The target was large ribosomal subunit protein bL21.

Target sequence: MYAVLQSGGKQHRVSEGQTVRLEKLDIATGETVEFDQVMMIANGDDIQIGGPFVTGGKITAEVVAHGRGDKVMIVKFRRRKYFRKHQGHRQWFTDVKITGIGA

Starting binder sequence: SDDIEEQFLETYKIIIITIAENIAGGKPGEKGEITVEEALKNPKVKKKAKKVYKEMYKKFKEAQN

Here is the predicted structure of the unmutated complex.
């Protein structure tokens, strides 16, 4: 069974048991999250299409981890950090394991 | 004509690719492996894509209120 969910302004193609990396969610590791922004559900030949979201569509997942990119190599600019380089920001992600897809 | 039409097109492309991979029994992977053009070469995919387009277009228009 496959589905397309929308999270963080992006569409993600997912299946049950898959671990998917999403933009940061404010949900603790080990907790369950439900997504209601489900754009499509495919169960074999039976395909449900949203406009844009499937009515009653739901994807359940468990938060596996949170993280971000590795350390930034900007040590040389410590004194002038605010002058040029501090405008960047780190991207946080949340890994979730898909536990259920249904409508 | 702004992001609404773009959202429709992007969603439709993802759905076509998902249909093609489901029929082939392939892995749903995070990598985009097949193009829409390649997916539509399969007659089964093409037939489902036409049905999907009609239903999706109808629902898209209803959501525009």
């Amino acid at each position: 069974m496959y589905a397309v969910l929308q999270s963080g302004g992006k569409q993600h193609r997912v299946s049950e048991g898959q671990t998917v990396r999403l933009e940061k969610l404010d949900i603790a590791t080990g907790e369950t999250v439900e997504f209601d922004q489900v754009m499509m559900i495919a169960n074999g030949d039976d395909i449900q299409i949203g406009g844009p979201f499937v009515t009653g569509g739901k994807i359940t997942a468990e938060v596996v981890a949170h993280g971000r990119g590795d350390k930034v190599m900007i040590v040389k600019f410590r004194r002038r950090k605010y002058f040029r380089k501090h405008q960047g920001h780190r991207q946080w992600f949340t890994d979730v394991k898909i536990t259920g897809i249904g409508a | 004509s702004d992001d609404i039409e773009e959202q429709f097109l992007e969603t439709y492309k993802i759905i076509i690719i998902t249909i093609a991979e489901n029929i082939a029994g392939g892995k749903p992977g995070e990598k985009g492996e097949i193009t829409v053009e390649e997916a539509l070469k399969n007659p089964k995919v093409k037939k489902k894509a036409k049905k999907v387009y009609k239903e999706m277009y109808k629902k898209f228009k209803e959501a525009q209120n």

All structures here were generated by a model, and all effects on binding were predicted from them rather than measured.

Design 1 introduced E21->I, K48->Y and E55->P into the binder and ranked lower than the start. Neither sequence had a reliable placement on the target, so contacts could not explain the difference, although proline may have strained helix 3.

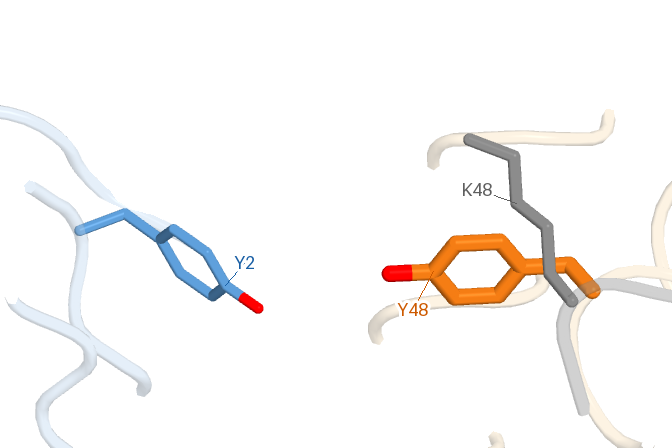
K48->Y near target Y2, with the old binder laid onto the new pose; the old side chain is gray, the new one orange and target residues blue. The close-ups each come from a single predicted structure, whose polar contacts are dashed; the discussion ignores those that don't recur across predictions.

Design 2 combined T11->S, E21->P and A63->K and was disfavored by the calculation. Its placement was also uncertain. Proline, which lacks the backbone NH that a helix uses for hydrogen bonding, was again a possible liability.

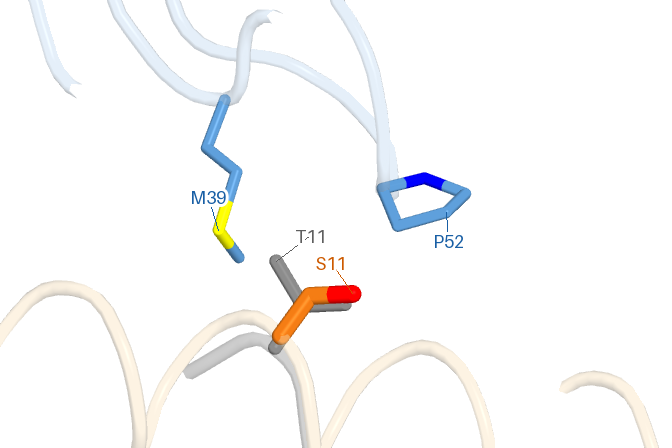
T11->S near target M39 and P52, with the old binder superimposed on the new pose.

In design 3, Q7->M, K59->E and F60->R were predicted to impair binding. They reversed one charge and replaced an aromatic ring with another charge in helix 3, but no dependable interface emerged.

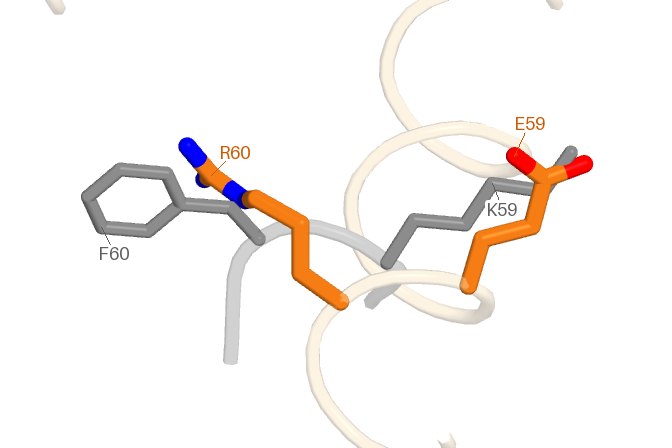
K59->E and F60->R, with the old binder superimposed on the new pose and no target residue close enough to draw.

Design 4, I14->D alone, ranked lower. Aspartate is a poor helix former and costly to bury, though without a trustworthy pose either explanation was conjecture.

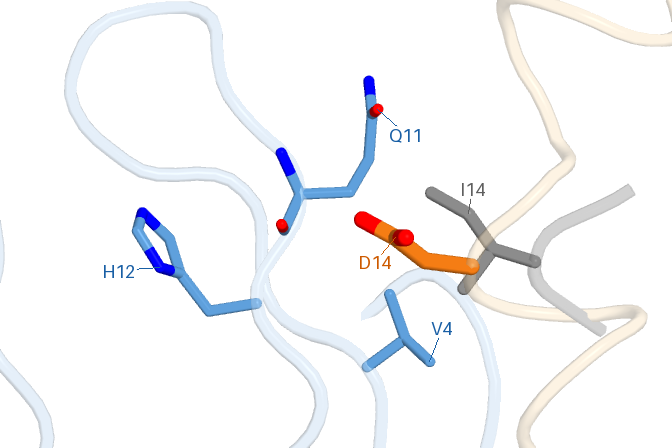
I14->D beside target V4, Q11 and H12.

With Q7->E, E21->A and K48->E in design 5, predicted affinity decreased. This more acidic binder also found no well-defined position, and the starting sequence remained the incumbent.

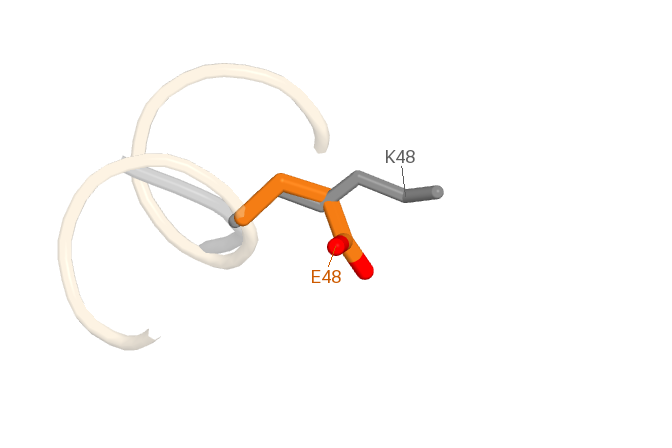
K48->E, with the old binder superimposed on the new pose and no target residue within drawing range.

Design 6 carried F60->W and ranked far higher. The binder now adopted a defined pose, in which W60 of helix 3 lay against target M39, G51 and P52 and hydrogen-bonded to the backbone of target G50. Glycine leaves the main chain exposed to a flat ring, and tryptophan offers both more surface than phenylalanine and an NH donor. That combination probably anchored the binder. This design became the incumbent.

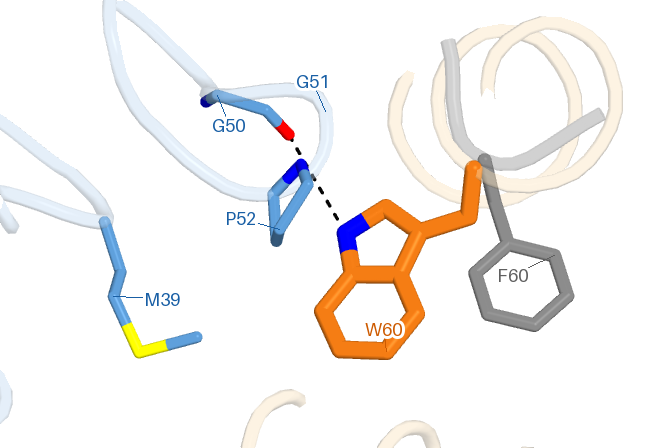
F60->W with target M39, G50, G51 and P52.

Design 7 paired T18->M with N22->L in helix 1 and was disfavored. Methionine kept threonine's contacts with target V4 and M40 and also reached Y2, A3 and R13. Leucine still met target Y2 but lost asparagine's contact with A42 and its hydrogen bond to the G44 backbone. The backbone hydrogen bond from binder G26 to target Y2 and the salt bridge from binder K48 to target D45 also disappeared. Added nonpolar contact apparently did not repay these polar losses.

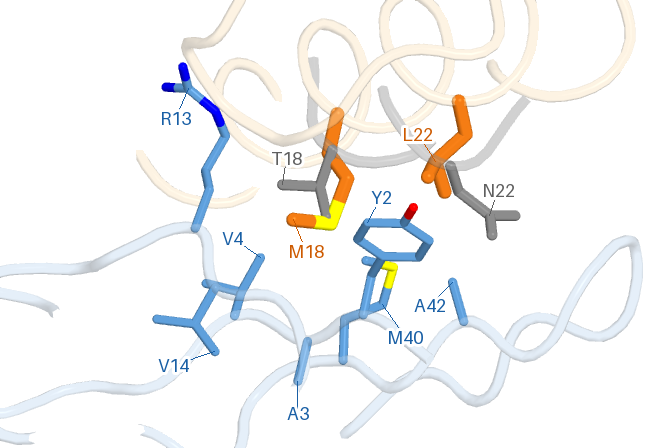
T18->M and N22->L among target Y2, A3, V4, R13, V14, M40 and A42.

In design 8, E55->F was predicted to impair binding severely. Both side chains rested on target I49, so the ring found no new partner. Nearby, binder K59 shifted from target G50 to G51 and lost its hydrogen bond to the I49 backbone, while the bridge to target D45 broke. The bulky ring may have disturbed the seating of helix 3.

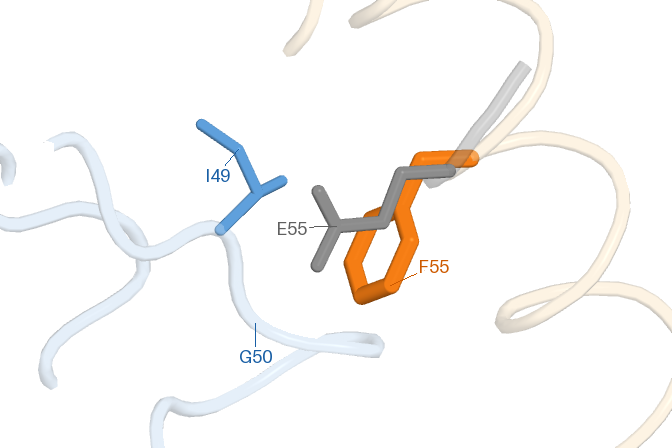
E55->F beside target I49 and G50.

Design 9, with E21->Y and K27->E, ranked higher. Tyrosine retained contact with target Y2 and R13 but gave up glutamate's salt bridge to R13. Loop residue 27 remained peripheral, grazing target Y2 instead of S15, G17 and Q18. Binder T18 gained contacts with target Y2 and R13, while binder I17 and P28 lost some of theirs. Aromatic packing may have outweighed the ion pair, but the mutations were not tested separately. Both were carried forward.

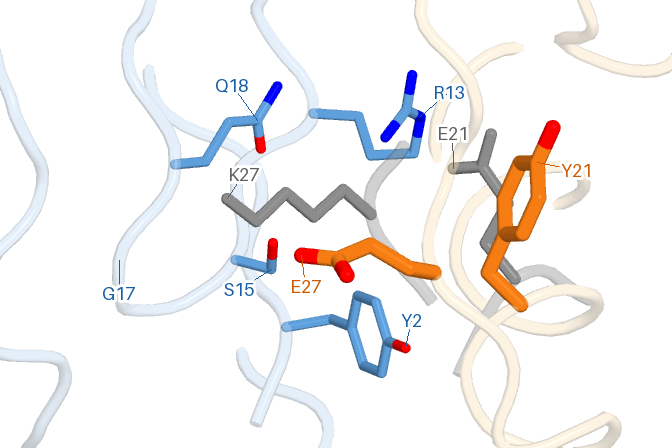
E21->Y and K27->E with target Y2, R13, S15, G17 and Q18.

Predicted affinity fell sharply with I15->N in design 10. Isoleucine had packed against target M40, whereas asparagine met M39 in a different pose. A polar amide was probably a poor match for the methionine surface that had helped to position helix 1.

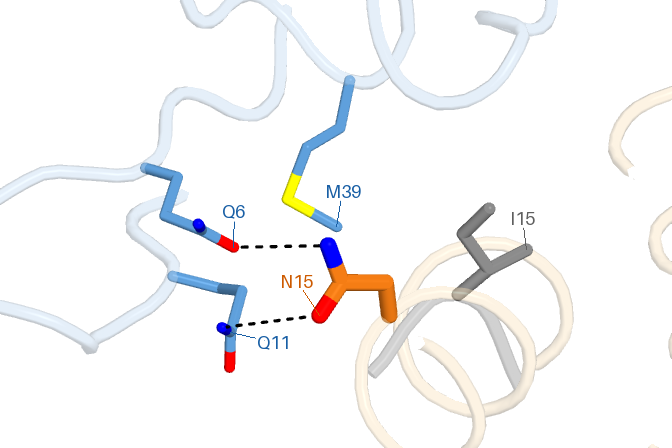
I15->N near target Q6, Q11 and M39, with the old binder superimposed on the new pose.

Design 11 introduced E33->H and K48->S and ranked about level with the incumbent, which was retained. Histidine lost the salt bridge that the loop glutamate had made with target R13. Serine only brushed target I47, where lysine had brushed both I47 and D45. Neither original side chain appeared essential here.

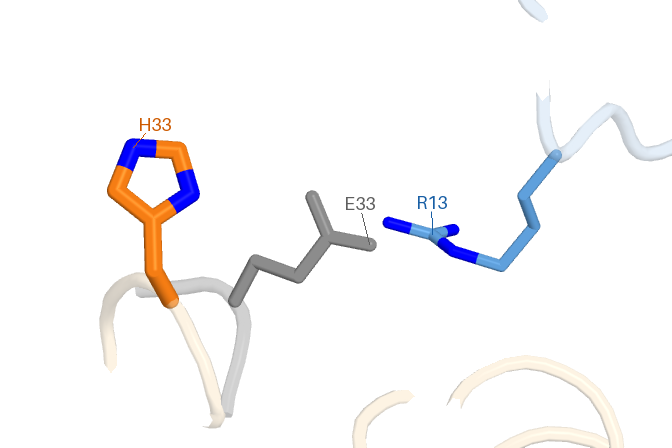
E33->H near target R13.

Design 12, combining I14->N and K48->I, was strongly disfavored. Binder I14 had lain against target V4 and R13, and K48 had lightly touched D45 and I47. The pose changed, and neither replacement held a steady contact. The effect could not be assigned to either mutation alone.

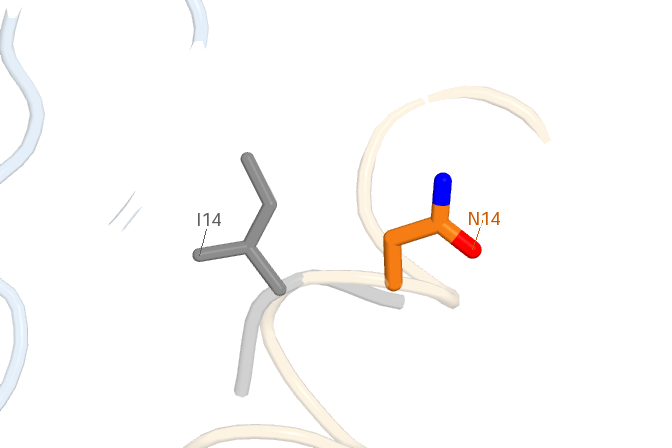
I14->N, with the old binder superimposed on the new pose and no target residue near enough to show.

Design 13, K59->W, ranked far lower. Tryptophan reached target G51 but forfeited lysine's hydrogen bond to the I49 backbone. Binder M56 also left target I49, and contacts shifted along helix 1. As design 8 had hinted, this backbone seemed better served by a slender, flexible donor than by another large ring.

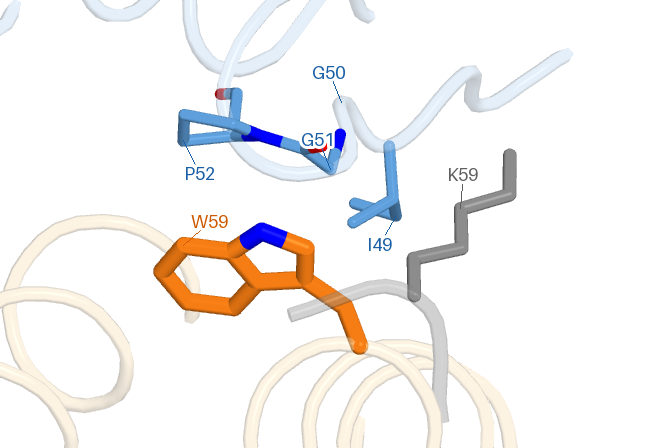
K59->W with target I49, G50, G51 and P52.

In design 14, N22->Q, G25->V and W60->V greatly decreased predicted affinity. The binder no longer had a credible pose. Valine could reproduce neither the broad face of W60 nor its hydrogen bond to target G50, making that mutation the leading suspect. However, lengthening residue 22 beside target G44 or enlarging residue 25 beside target Y2 could also have contributed.

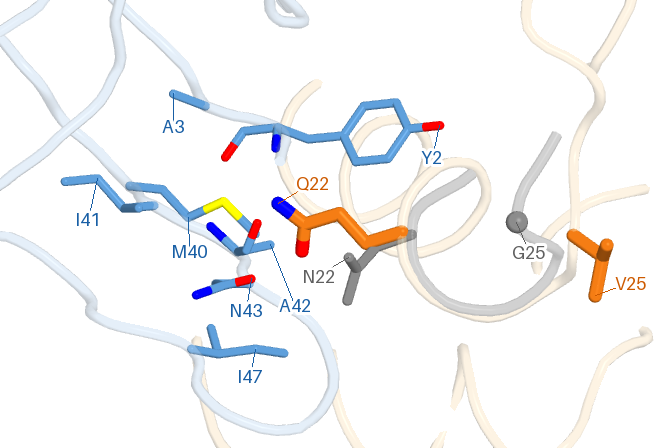
N22->Q and G25->V, with the variant laid onto the earlier pose near target Y2, A3, M40, I41, A42, N43 and I47.

Design 15 combined K13->E, I14->N and G26->L and was predicted to improve binding. Residue 13 had no steady target contact before or after, and residue 26 kept its backbone hydrogen bond to target Y2. Asparagine preserved isoleucine's packing on target V4 and R13 while adding hydrogen bonds to Q11 and R13. Binder E10 and T11 also engaged target Q11, and binder I15 reached I49, although binder T18 and Y21 lost some contacts.

The new polar network was a plausible source of the gain. Yet the same I14->N had been part of the disfavored design 12, so any benefit apparently depended on the accompanying residues. All three mutations passed into the incumbent.

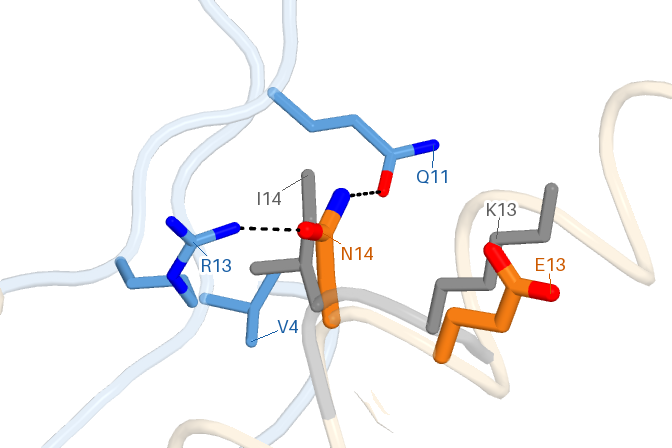
I14->N and K13->E with target V4, Q11 and R13.

Design 16, T11->I, ranked lower. Isoleucine still touched target M39 and Q11 but had no hydroxyl to maintain the hydrogen bond to Q11. Binder W60 also lost its contact with target M39 and its bond to G50. Threonine probably suited this boundary because it could serve a polar and a nonpolar neighbor without crowding the tryptophan.

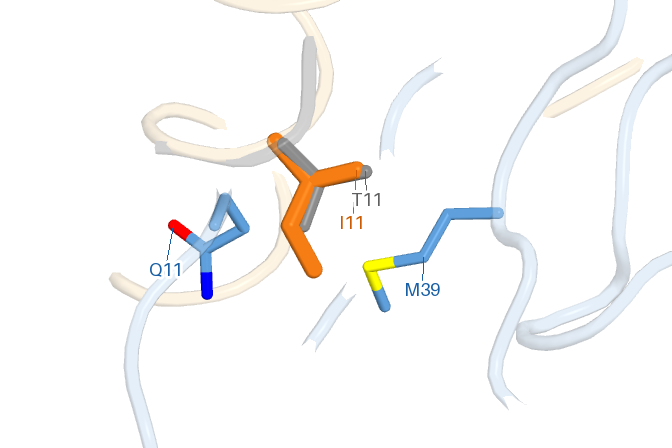
T11->I with target Q11 and M39.

The calculation disfavored I17->V and P28->S in design 17. Valine still met target R13. Serine kept proline's contacts with target R13, V14 and Q18 and added a hydrogen bond to the R13 backbone, but no longer reached Y2. The bridge from binder K48 to target D45 was also lost. Reduced packing and a more flexible loop may have outweighed the new bond.

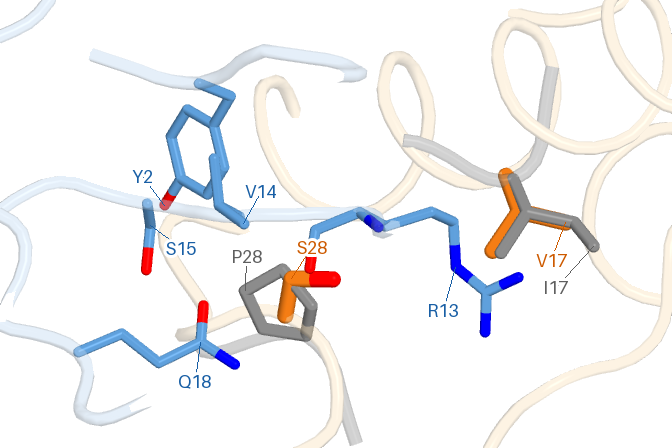
P28->S and I17->V with target Y2, R13, V14, S15 and Q18.

Design 18, with E10->F, N22->D and E55->L, ranked far lower. No reliable pose remained. The original residues had touched target Q11, the Y2, A42 and G44 patch, and I49, respectively. Aspartate lacks asparagine's side-chain donor, which may have mattered at the G44 backbone, but the three effects were inseparable.

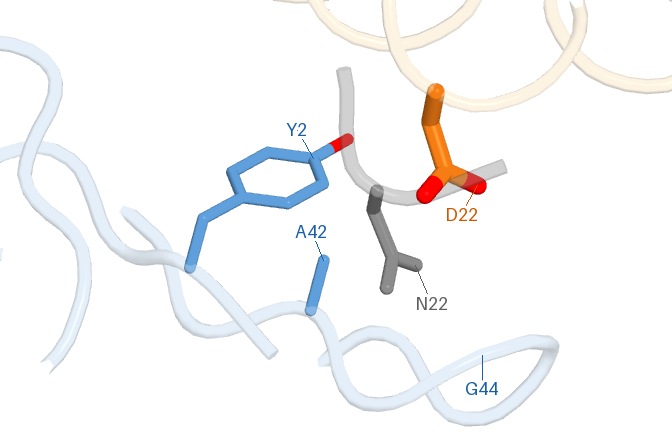
N22->D near target Y2, A42 and G44.

In design 19, E55->W and A63->I were predicted to weaken binding greatly. Binder E55 had rested on target I49 and A63 had just reached G51, whereas the variant could not be placed with confidence. Like designs 8 and 18, this suggested that a bulky hydrophobe was unsuitable at position 55, although only phenylalanine had been tested alone.

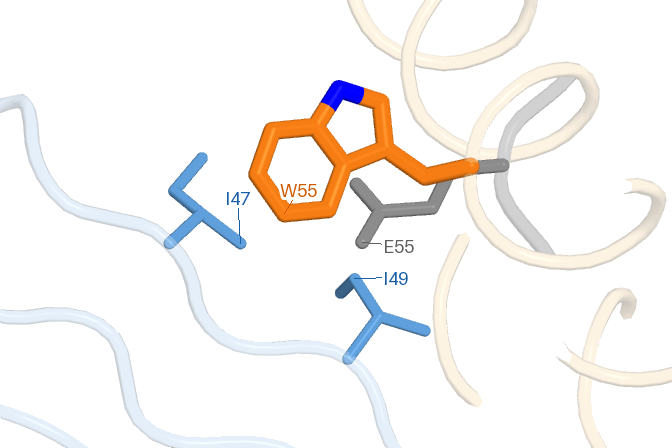
E55->W near target I47 and I49.

The best design overall was design 15, which carried K13->E, I14->N, E21->Y, G26->L, K27->E and F60->W. It ranked far above the start and had a confidently predicted interface.

Final binder sequence: SDDIEEQFLETYENIIITIAYNIAGLEPGEKGEITVEEALKNPKVKKKAKKVYKEMYKKWKEAQN

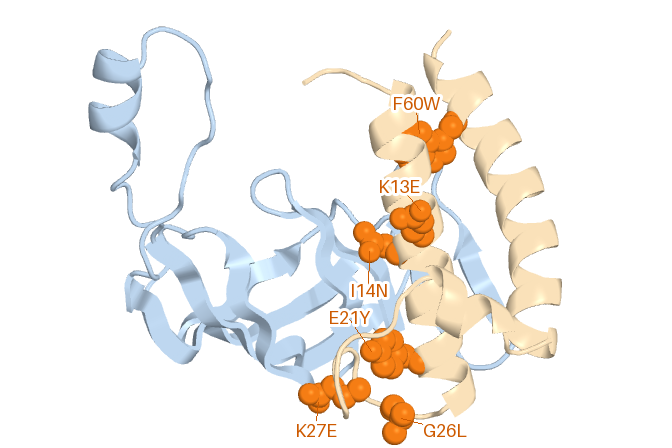
The whole final complex, with the target pale blue, the binder pale orange and side chains that differ from the start as orange spheres.

The predictions favored, above all, tryptophan at binder position 60, covering target M39, G51 and P52 and hydrogen-bonding to G50. Beside it, they favored lysine at 59 to reach the target I49 backbone, while binder V52, E55 and M56 packed around I49. On helix 1, they favored a hydrophobe at 15 against target M40 and I49, and threonine at 11 for target Q11 and M39. With less certainty, because these were changed only in combination, they favored asparagine at 14 for target Q11 and R13, asparagine at 22 for the G44 backbone, and tyrosine at 21 and proline at 28 against target Y2.

The calculations argued against large rings at binder positions 55 and 59, a polar amide at 15, and trading hydrogen-bonding side chains for purely nonpolar ones at 11 and probably 22. Overall, they favored compact hydrophobic packing bordered by well-placed hydrogen bonds, with individual salt bridges appearing more dispensable.